# Tuning an antibody against Selenoprotein W

The surface this antibody Fv covers on Selenoprotein W has a helical stretch bearing a cysteine and a tyrosine, alongside polar loops that carry arginine, lysine and glutamate.

Target: MGLQIHVVFCGSCGYKSKFLQLKKSLEVEFPGELEITGEGTQTRSGKFEVVTKDGKVLHSKENGEGFVDNDKLQKIVAWIQAALRK

Starting antibody: VH: EVQLVESGGGLVQPGGSLRLSCAASGFTINKFFINWVRQAPGKGLEWVGEITDDGDDATTHYAESVKGRFTISRDDSKNSLYLQMNSLKTEDTAVYYCARLGPPIKGAPNPDEYKAPWGQGTTVTVSS VL: DIVMTQTPLSLSVTPGQPASISCKSSQSLVDDDGDSYLNWVLQKPGQSPQRLIYEASKRDSGVPDRFSGSGSGTDFTLKISRVEAEDVGVYYCMQLFTLITFGQGTKLEIK

Predicted structure:
Amino acid sequence: MGLQIHVVFCGSCGYKSKFLQLKKSLEVEFPGELEITGEGTQTRSGKFEVVTKDGKVLHSKENGEGFVDNDKLQKIVAWIQAALRK
Amino acid sequence: EVQLVESGGGLVQPGGSLRLSCAASGFTINKFFINWVRQAPGKGLEWVGEITDDGDDATTHYAESVKGRFTISRDDSKNSLYLQMNSLKTEDTAVYYCARLGPPIKGAPNPDEYKAPWGQGTTVTVSS
Amino acid sequence: DIVMTQTPLSLSVTPGQPASISCKSSQSLVDDDGDSYLNWVLQKPGQSPQRLIYEASKRDSGVPDRFSGSGSGTDFTLKISRVEAEDVGVYYCMQLFTLITFGQGTKLEIK
């Protein structure tokens, strides 16, 4: 069972493509080591929230971090690398 | 200071077309939901449509009364948003505002993300 | 579409007296996290609209504390504890739960 990551994103805002892009990037970096799921809200939530099963927040758009750009992706990757070593 | 400034209003005949502009200053327009809202003479506010903050893949939504006739677009290099209005009707006569009517504000650390600027409006008159 | 209904549509208030404006939505504006998708907007005479209250009860920057918003679900209220001359204008409630809809507006005047 791999490291579980869940993404809550605003479905009505069109953020599904951003979720799919993040999922692909992480699966390429960590093949076979992650379980990545997503949930699109039906309300106009503006969310893009990346969390682990244990509740660790890896990225929060509603907390002002915007979408996951390259710099934010590298921070998520670094955290996952550290988590998988332990 | 964050600002939105509308332009391009004028007099146009029914069936005609007009393009409105909304220029943003003090913030990057593609990082926020931007909305068009109109107000007919002596009437209340009516939402027209929005464009989301999803960069190149931004999503647009429209009020049923304008769907198929109005199109919102954005030029990120000019930090500007446009409302293309086609097949205009007399009931489209209004002052048109652009505004940040974004999703609920939650935990954002940047004070600029709490701001909700409205432009000063531009007047469109559709008359024969 | 979510219908927003305001009452009253017009108020005439003596300075220093309270005012209360009701806004009802055709469906709940509260999500599973308990967050309210309801804003209040003020349009002063000759001016553009400006946001006054967000998330039903939170005052925007620079809004005096005599303004308070309350309510949940489908029933929301804007109160002004002591009306001042600068408070004249039209008050709109606005939902942003699905798309965006405004109430009809409530015109506040000073006697």
């Amino acid at each position: 069972m791999g490291l579980q990551i869940h993404v809550v994103f605003c479905g009505s805002c069109g953020y599904k493509s951003k979720f799919l892009q993040l999922k692909k990037s992480l699966e390429v970096e960590f093949p076979g080591e992650l379980e990545i799921t997503g949930e699109g809200t039906q309300t106009r939530s503006g969310k893009f929230e990346v969390v682990t099963k244990d509740g660790k927040v890896l990225h929060s758009k509603e907390n002002g971090e915007g979408f996951v750009d390259n710099d934010k992706l590298q921070k998520i990757v670094a955290w996952i690398q550290a988590a998988l070593r332990k | 200071e964050v600002q939105l400034v509308e332009s391009g209003g004028g007099l146009v005949q029914p069936g005609g077309s007009l393009r409105l502009s909304c220029a943003a200053s003090g913030f990057t327009i593609n990082k926020f939901f931007i909305n068009w809202v109109r107000q007919a003479p002596g009437k209340g506010l009516e939402w027209v449509g929005e464009i989301t903050d999803d960069g190149d893949d931004a999503t647009t939504h429209y009020a049923e009364s304008v769907k198929g006739r109005f199109t919102i677009s954005r030029d990120d290099s000019k930090n500007s948003l446009y409302l293309q209005m086609n097949s205009l009707k007399t009931e489209d006569t209004a002052v048109y505002y652009c505004a940040r009517l974004g999703p609920p504000i939650k935990g954002a650390p940047n004070p600029d993300e709490y701001k909700a600027p409205w432009g000063q409006g531009t007047t469109v008159t559709v008359s024969s | 579409d979510i219908v927003m209904t305001q009452t009253p549509l017009s108020l005439s208030v003596t300075p220093g007296q309270p005012a209360s404006i009701s806004c009802k939505s055709s469906q709940s504006l509260v999500d599973d996290d308990g967050d309210s998708y309801l804003n209040w907007v003020l349009q002063k005479p000759g001016q553009s609209p400006q946001r006054l209250i967000y998330e039903a009860s939170k005052r925007d920057s620079g809004v005096p504390d005599r303004f308070s918003g309350s309510g949940s679900g489908t029933d929301f209220t804007l109160k002004i504890s002591r009306v001042e001359a600068e408070d004249v204008g039209v008050y709109y409630c606005m939902q942003l739960f699905t798309l965006i809809t405004f109430g009809q507006g409530t015109k506040l005047e000073i006697k």

All structures and binding outcomes here are computed predictions, and none has been measured. Numbering is sequential along each chain. Antibody residues are marked VH or VL, and unmarked residues belong to the target. Each mutant is built on and compared with the parent sequence, the best design so far.

## VH F33G

VH F33, in CDR-H1, rests against C13, Y15 and R44. Swap in glycine and the antibody ends up a far weaker predicted binder. No reliable pose emerges, suggesting that the ring helps seat the antibody across helix and loop.

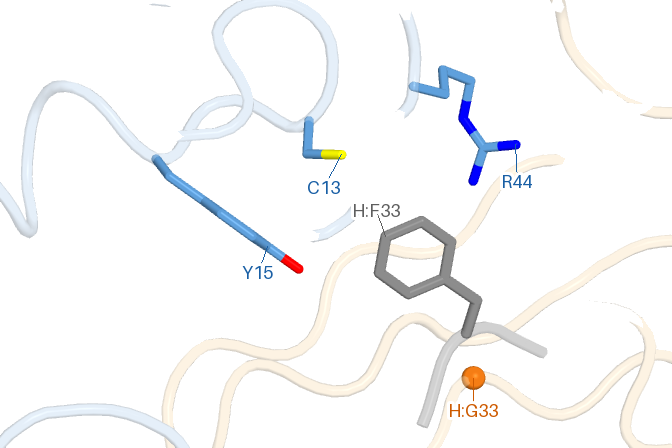
VH F33G beside C13, Y15 and R44, with the old side chain gray, the new one orange and target residues blue. Here and below, any dashes link polar atoms that lie close in one sampled model; the text follows the consensus of the predictions, so the two can differ.

## VH P109M and VL I100D

VH P109 in CDR-H3 has no lasting target contact, while VL I100 in CDR-L3 lies against R44. The pair's status: predicted affinity sharply diminished. The methionine only grazes N63, the aspartate hardly reaches R44, and VH L101 loses its backbone hydrogen bond to R44. Nearby negative charge may be no substitute for nonpolar packing.

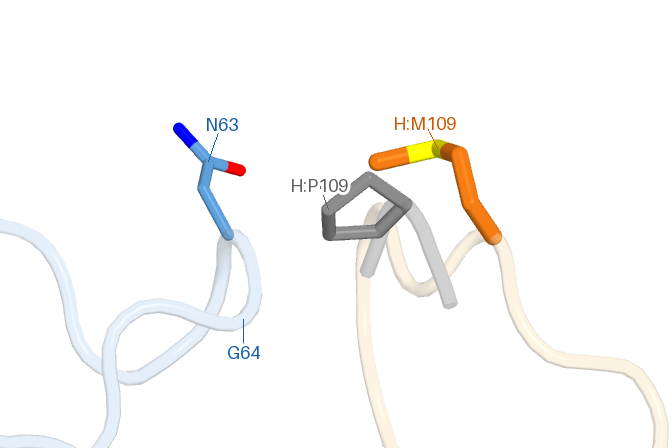
VH P109M with N63 and G64.

## VH D54N and VH K106P

VH D54 in CDR-H2 touches Y15 and forms a salt bridge with K18; VH K106 in CDR-H3 leans on E62. Predicted binding after these changes deteriorates greatly. The pose is uncertain, and either the lost charges or proline's backbone constraint could be responsible.

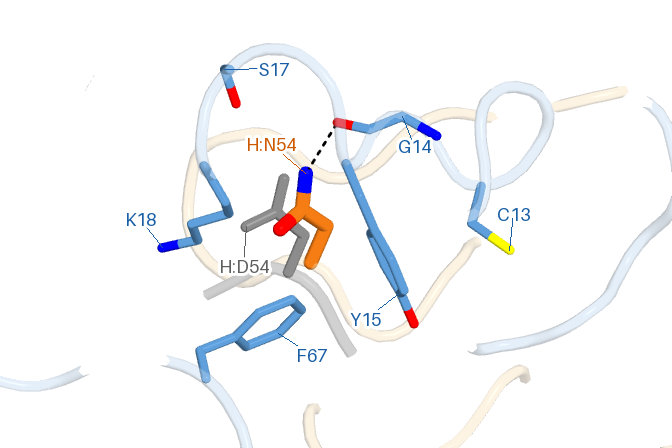
VH D54N with Y15, K18 and F67.

## VH F33Y and VH E113A

This mutant adds a hydroxyl to the ring contacting C13, Y15 and R44, and trims a CDR-H3 glutamate that skims G64. Its modelled bond with the target is far weaker than the parent sequence's. No dependable pose results. The hydroxyl may crowd a snug site, though the alanine could also matter.

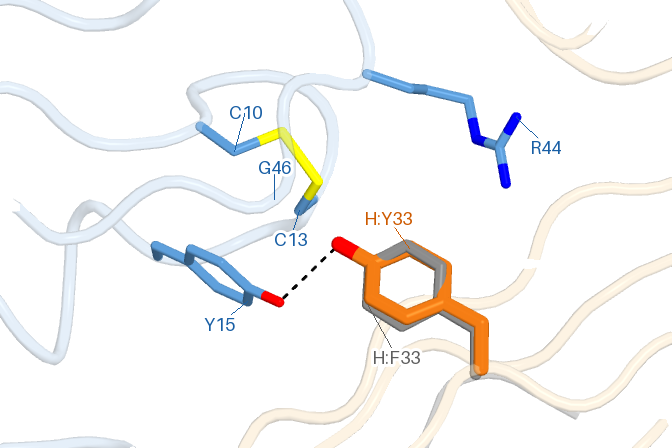
VH F33Y with C13, Y15 and R44.

## VL D32S

VL D32 sits in CDR-L1 without a stable target contact. Put serine there and the antibody becomes a stronger predicted binder. Serine finds no partner either, so contacts do not explain the gain. This mutant becomes the parent sequence.

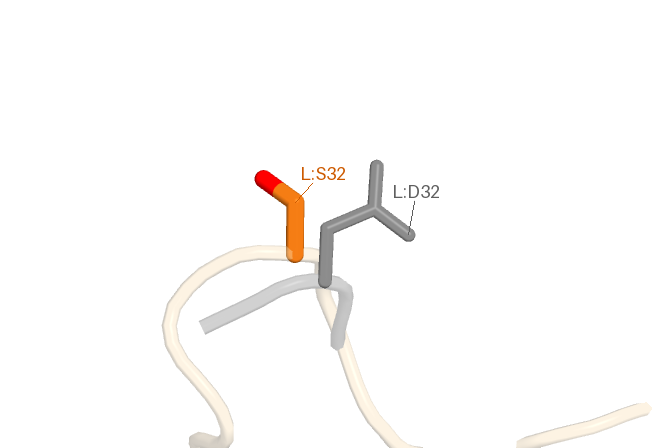
VL D32S, with no target residue close enough to draw.

## VH G107N and VL L96V

VH G107 in CDR-H3 brushes E62 and N63, and the backbone of VL L96 in CDR-L3 hydrogen-bonds to R44. Status: predicted affinity roughly retained. The asparagine bonds to N63, but the valine scarcely meets R44 and VH T52 loses its hydrogen bond to C13. Gains and losses may cancel, and neither change is kept.

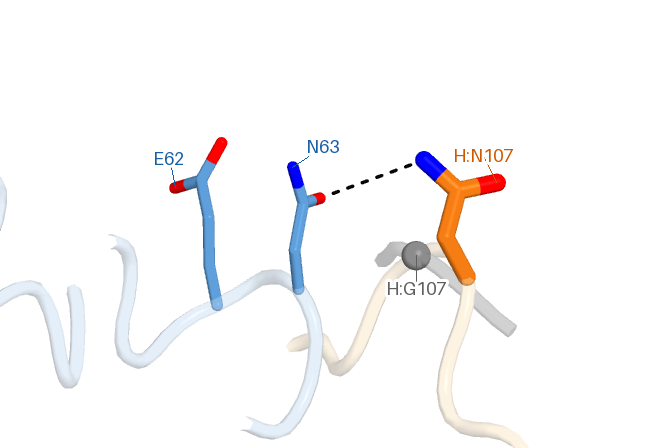
VH G107N with E62 and N63.

## VH T59L and VH A108N

VH T59 in CDR-H2 hydrogen-bonds to the C13 backbone, while VH A108 in CDR-H3 just reaches N63. Computed binding after both changes falls steeply. Leucine now rests on C13 and G14, and the asparagine stays marginal. Losing the threonine hydroxyl is a plausible cause, though untested alone.

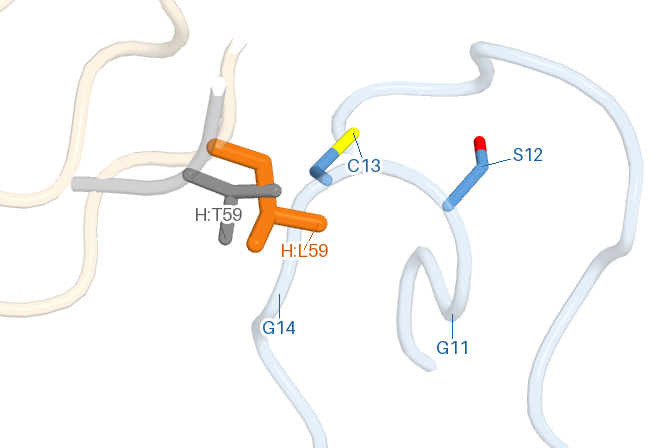
VH T59L with S12, C13 and G14.

## VL F97R

VL F97 in CDR-L3 lies against T43 and shares a backbone hydrogen bond with R44. In the arginine mutant, the predicted bond with the target is weaker. Both contacts survive, but VH T52 and VH L101 lose their hydrogen bonds to C13 and R44. Extra positive charge near R44 may unsettle the fit.

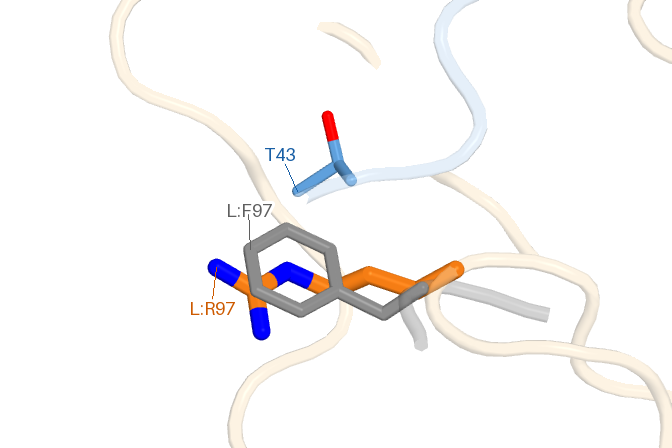
VL F97R with T43.

## VH F33M and VH D54T

In the parent sequence, VH F33 contacts C13 and R44, and VH D54 touches Y15 and pairs with K18. Swap in methionine and threonine and the antibody is expected to bind far more weakly. It finds no convincing pose, perhaps because a flat ring and a charge disappear together.

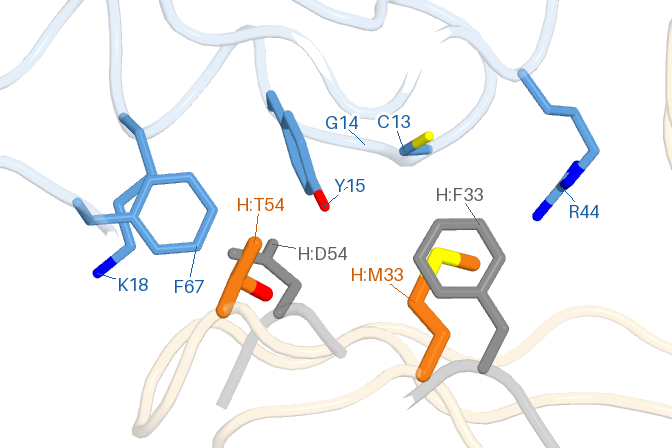
VH F33M and VH D54T with C13, Y15, K18 and R44.

## VL L96E and VL F97Y

Both CDR-L3 residues hold R44 through their backbones, and VL F97 also meets T43. Status of this pair: predicted affinity improved. The glutamate lies along R44 and forms a salt bridge with it, while tyrosine preserves the phenylalanine's contacts. The charge pairing is the likelier contributor, but neither change is tested alone. Both join the parent sequence.

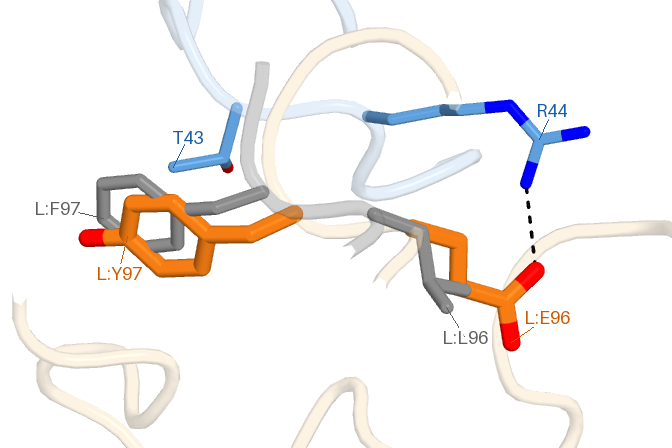
VL L96E and VL F97Y with T43 and R44.

## VH N110D

VH N110 in CDR-H3 has no regular partner on the target. Modelled binding after the change to aspartate remains comparable. The new side chain also stays clear, so its charge probably has little to act on. It is not carried forward.

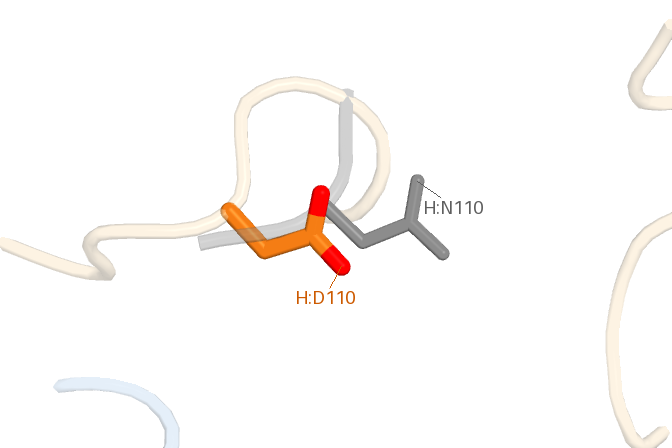
VH N110D, with no target residue near enough to show.

## VH E50T

VH E50 in CDR-H2 forms a salt bridge with R44. In the threonine mutant, the computed bond with the target is much weaker. Threonine hardly reaches the arginine, and VL E96 and VH L101 lose their hold on it too. The glutamate seems to position R44 for its other partners.

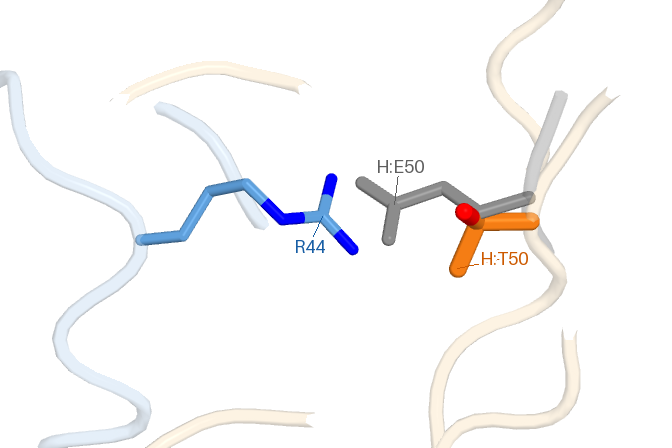
VH E50T with R44.

## VH A108S and VL Y37S

VH A108 grazes N63 and G64, while VL Y37 in CDR-L1 rests on S45. With serine at both, the antibody is predicted to bind much like the parent sequence. VH S108 only skims the target and VL S37 lets go of S45. New contacts, VH D57 with S17 and VL T98 with T43, may compensate. Neither change is kept here.

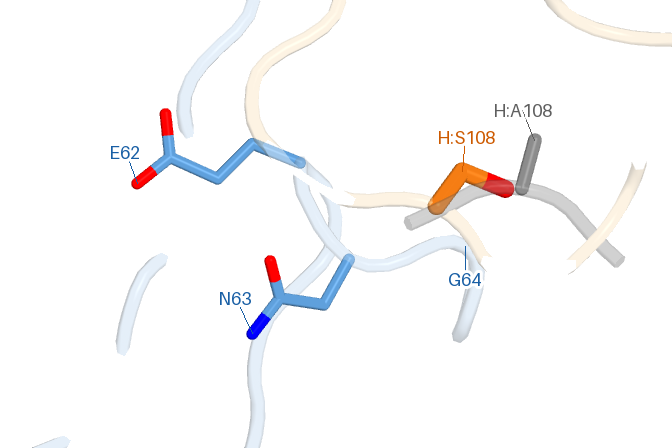
VH A108S with E62, N63 and G64.

## VH F33V and VH D57I

VH F33 sits against C13 and R44, and VH D57 in CDR-H2 lightly touches S17. Status: computed affinity greatly diminished. There is no trustworthy pose to inspect. Valine may be too short to replace the ring, though the isoleucine could share the blame.

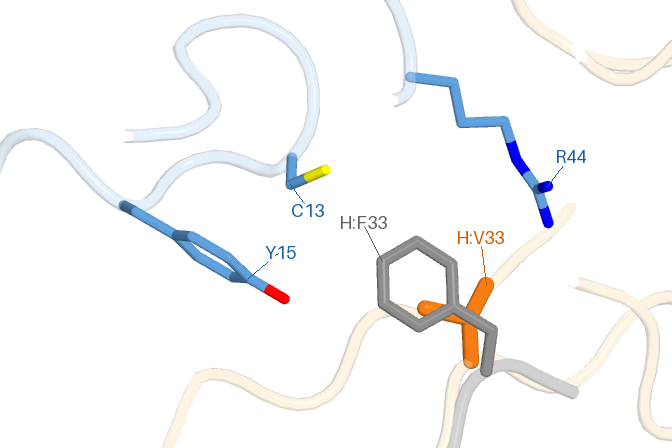
VH F33V laid onto the parent sequence's pose, with C13, Y15 and R44.

## VH N35D and VH A108S

VH N35 in CDR-H1 only just reaches R44, and VH A108 brushes N63 and G64. Predicted binding after these changes improves. The aspartate adds a salt bridge to R44, while the serine stays peripheral. The bridge is the more plausible explanation, although no mutant isolates it. Both changes enter the parent sequence.

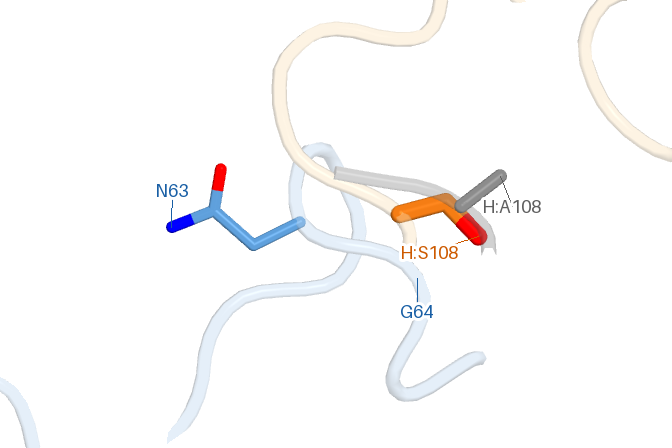
VH A108S with N63 and G64.

## VH K106P and VH S108P

VH K106 lies against E62, their backbones hydrogen-bonded, and VH S108 skims E62 through G64. In the double proline mutant, the modelled bond with the target is far weaker. VH P106 makes only glancing contact and VH P108 none that lasts. Proline lacks an amide hydrogen and restricts the backbone, which probably spoils this pairing of loops.

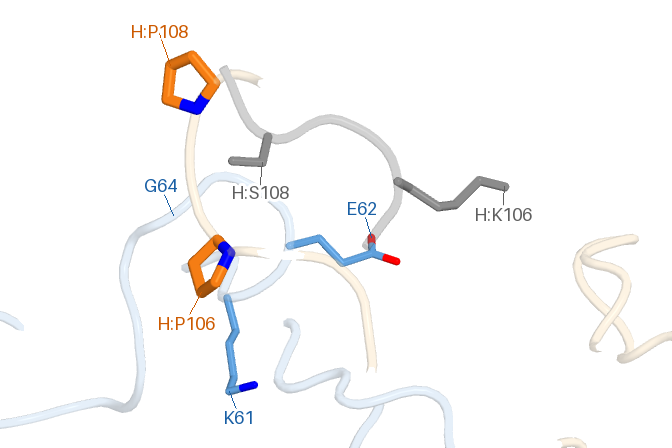
VH K106P and VH S108P with K61, E62 and G64, the old binder laid onto the new pose.

## VH P103A

VH P103 in CDR-H3 makes faint contact with G46 and K61. Swap in alanine and the antibody ends up a much weaker predicted binder. Alanine has no steady partner, and although contacts appear elsewhere, the VH D54 bridge to K18 and the VH L101 bond to R44 vanish. This proline likely holds the loop in shape.

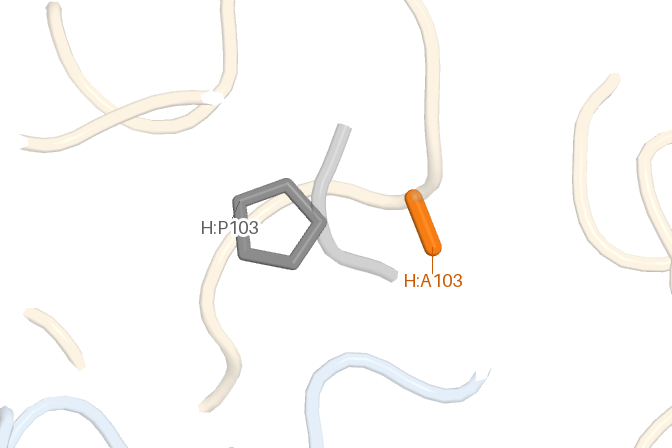
VH P103A, the old binder laid onto the new pose, with no target residue close enough to draw.

## VH F33D and VL I100D

VH F33 contacts C13, Y15 and R44, and VL I100 flanks R44. Status of the two aspartates: predicted affinity severely diminished. No credible pose forms, which fits the idea that these positions need nonpolar bulk even beside a positive charge.

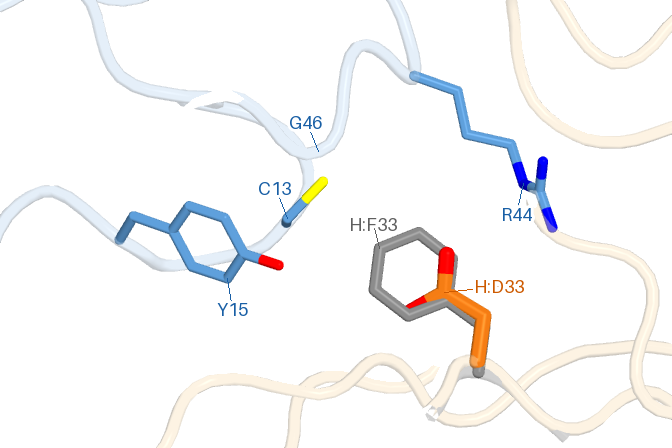
VH F33D laid onto the parent sequence's pose, with C13, Y15 and R44.

## What this target wants

The best design carries VH N35D, VH A108S, VL D32S, VL L96E and VL F97Y. It has a confidently modelled interface and is predicted to bind far better than the start.

Final antibody: VH: EVQLVESGGGLVQPGGSLRLSCAASGFTINKFFIDWVRQAPGKGLEWVGEITDDGDDATTHYAESVKGRFTISRDDSKNSLYLQMNSLKTEDTAVYYCARLGPPIKGSPNPDEYKAPWGQGTTVTVSS VL: DIVMTQTPLSLSVTPGQPASISCKSSQSLVDSDGDSYLNWVLQKPGQSPQRLIYEASKRDSGVPDRFSGSGSGTDFTLKISRVEAEDVGVYYCMQEYTLITFGQGTKLEIK

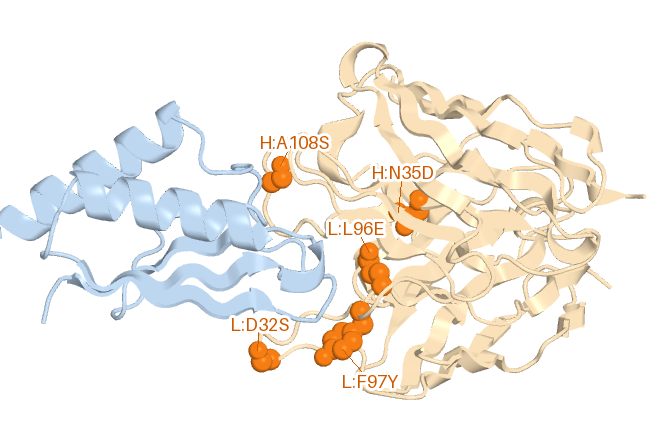
The final complex, with the target pale blue, the antibody pale orange and changed side chains as orange spheres.

Above all, the predictions favor a pocket around R44. Acids at VH 35, VH 50 and VL 96 meet its charge, the backbones of VH L101 and VL Y97 hydrogen-bond to it, and VH F33 and VL I100 supply nonpolar walls. Every mutant replacing either wall fares far worse. At VL 97, an aromatic ring is preferred to arginine.

Along the helix, the favored design is polar: VH T52 and VH T59 bond to the C13 backbone, VH D53 engages Y15 and the loop residue K61, and VH D54 pairs with K18.

In CDR-H3, the predictions favor keeping VH P103 and avoiding paired prolines at VH 106 and VH 108, where the backbone meets E62. They also argue against adding acid indiscriminately: it appears to help where it reaches a positive partner and leaves the nonpolar packing intact.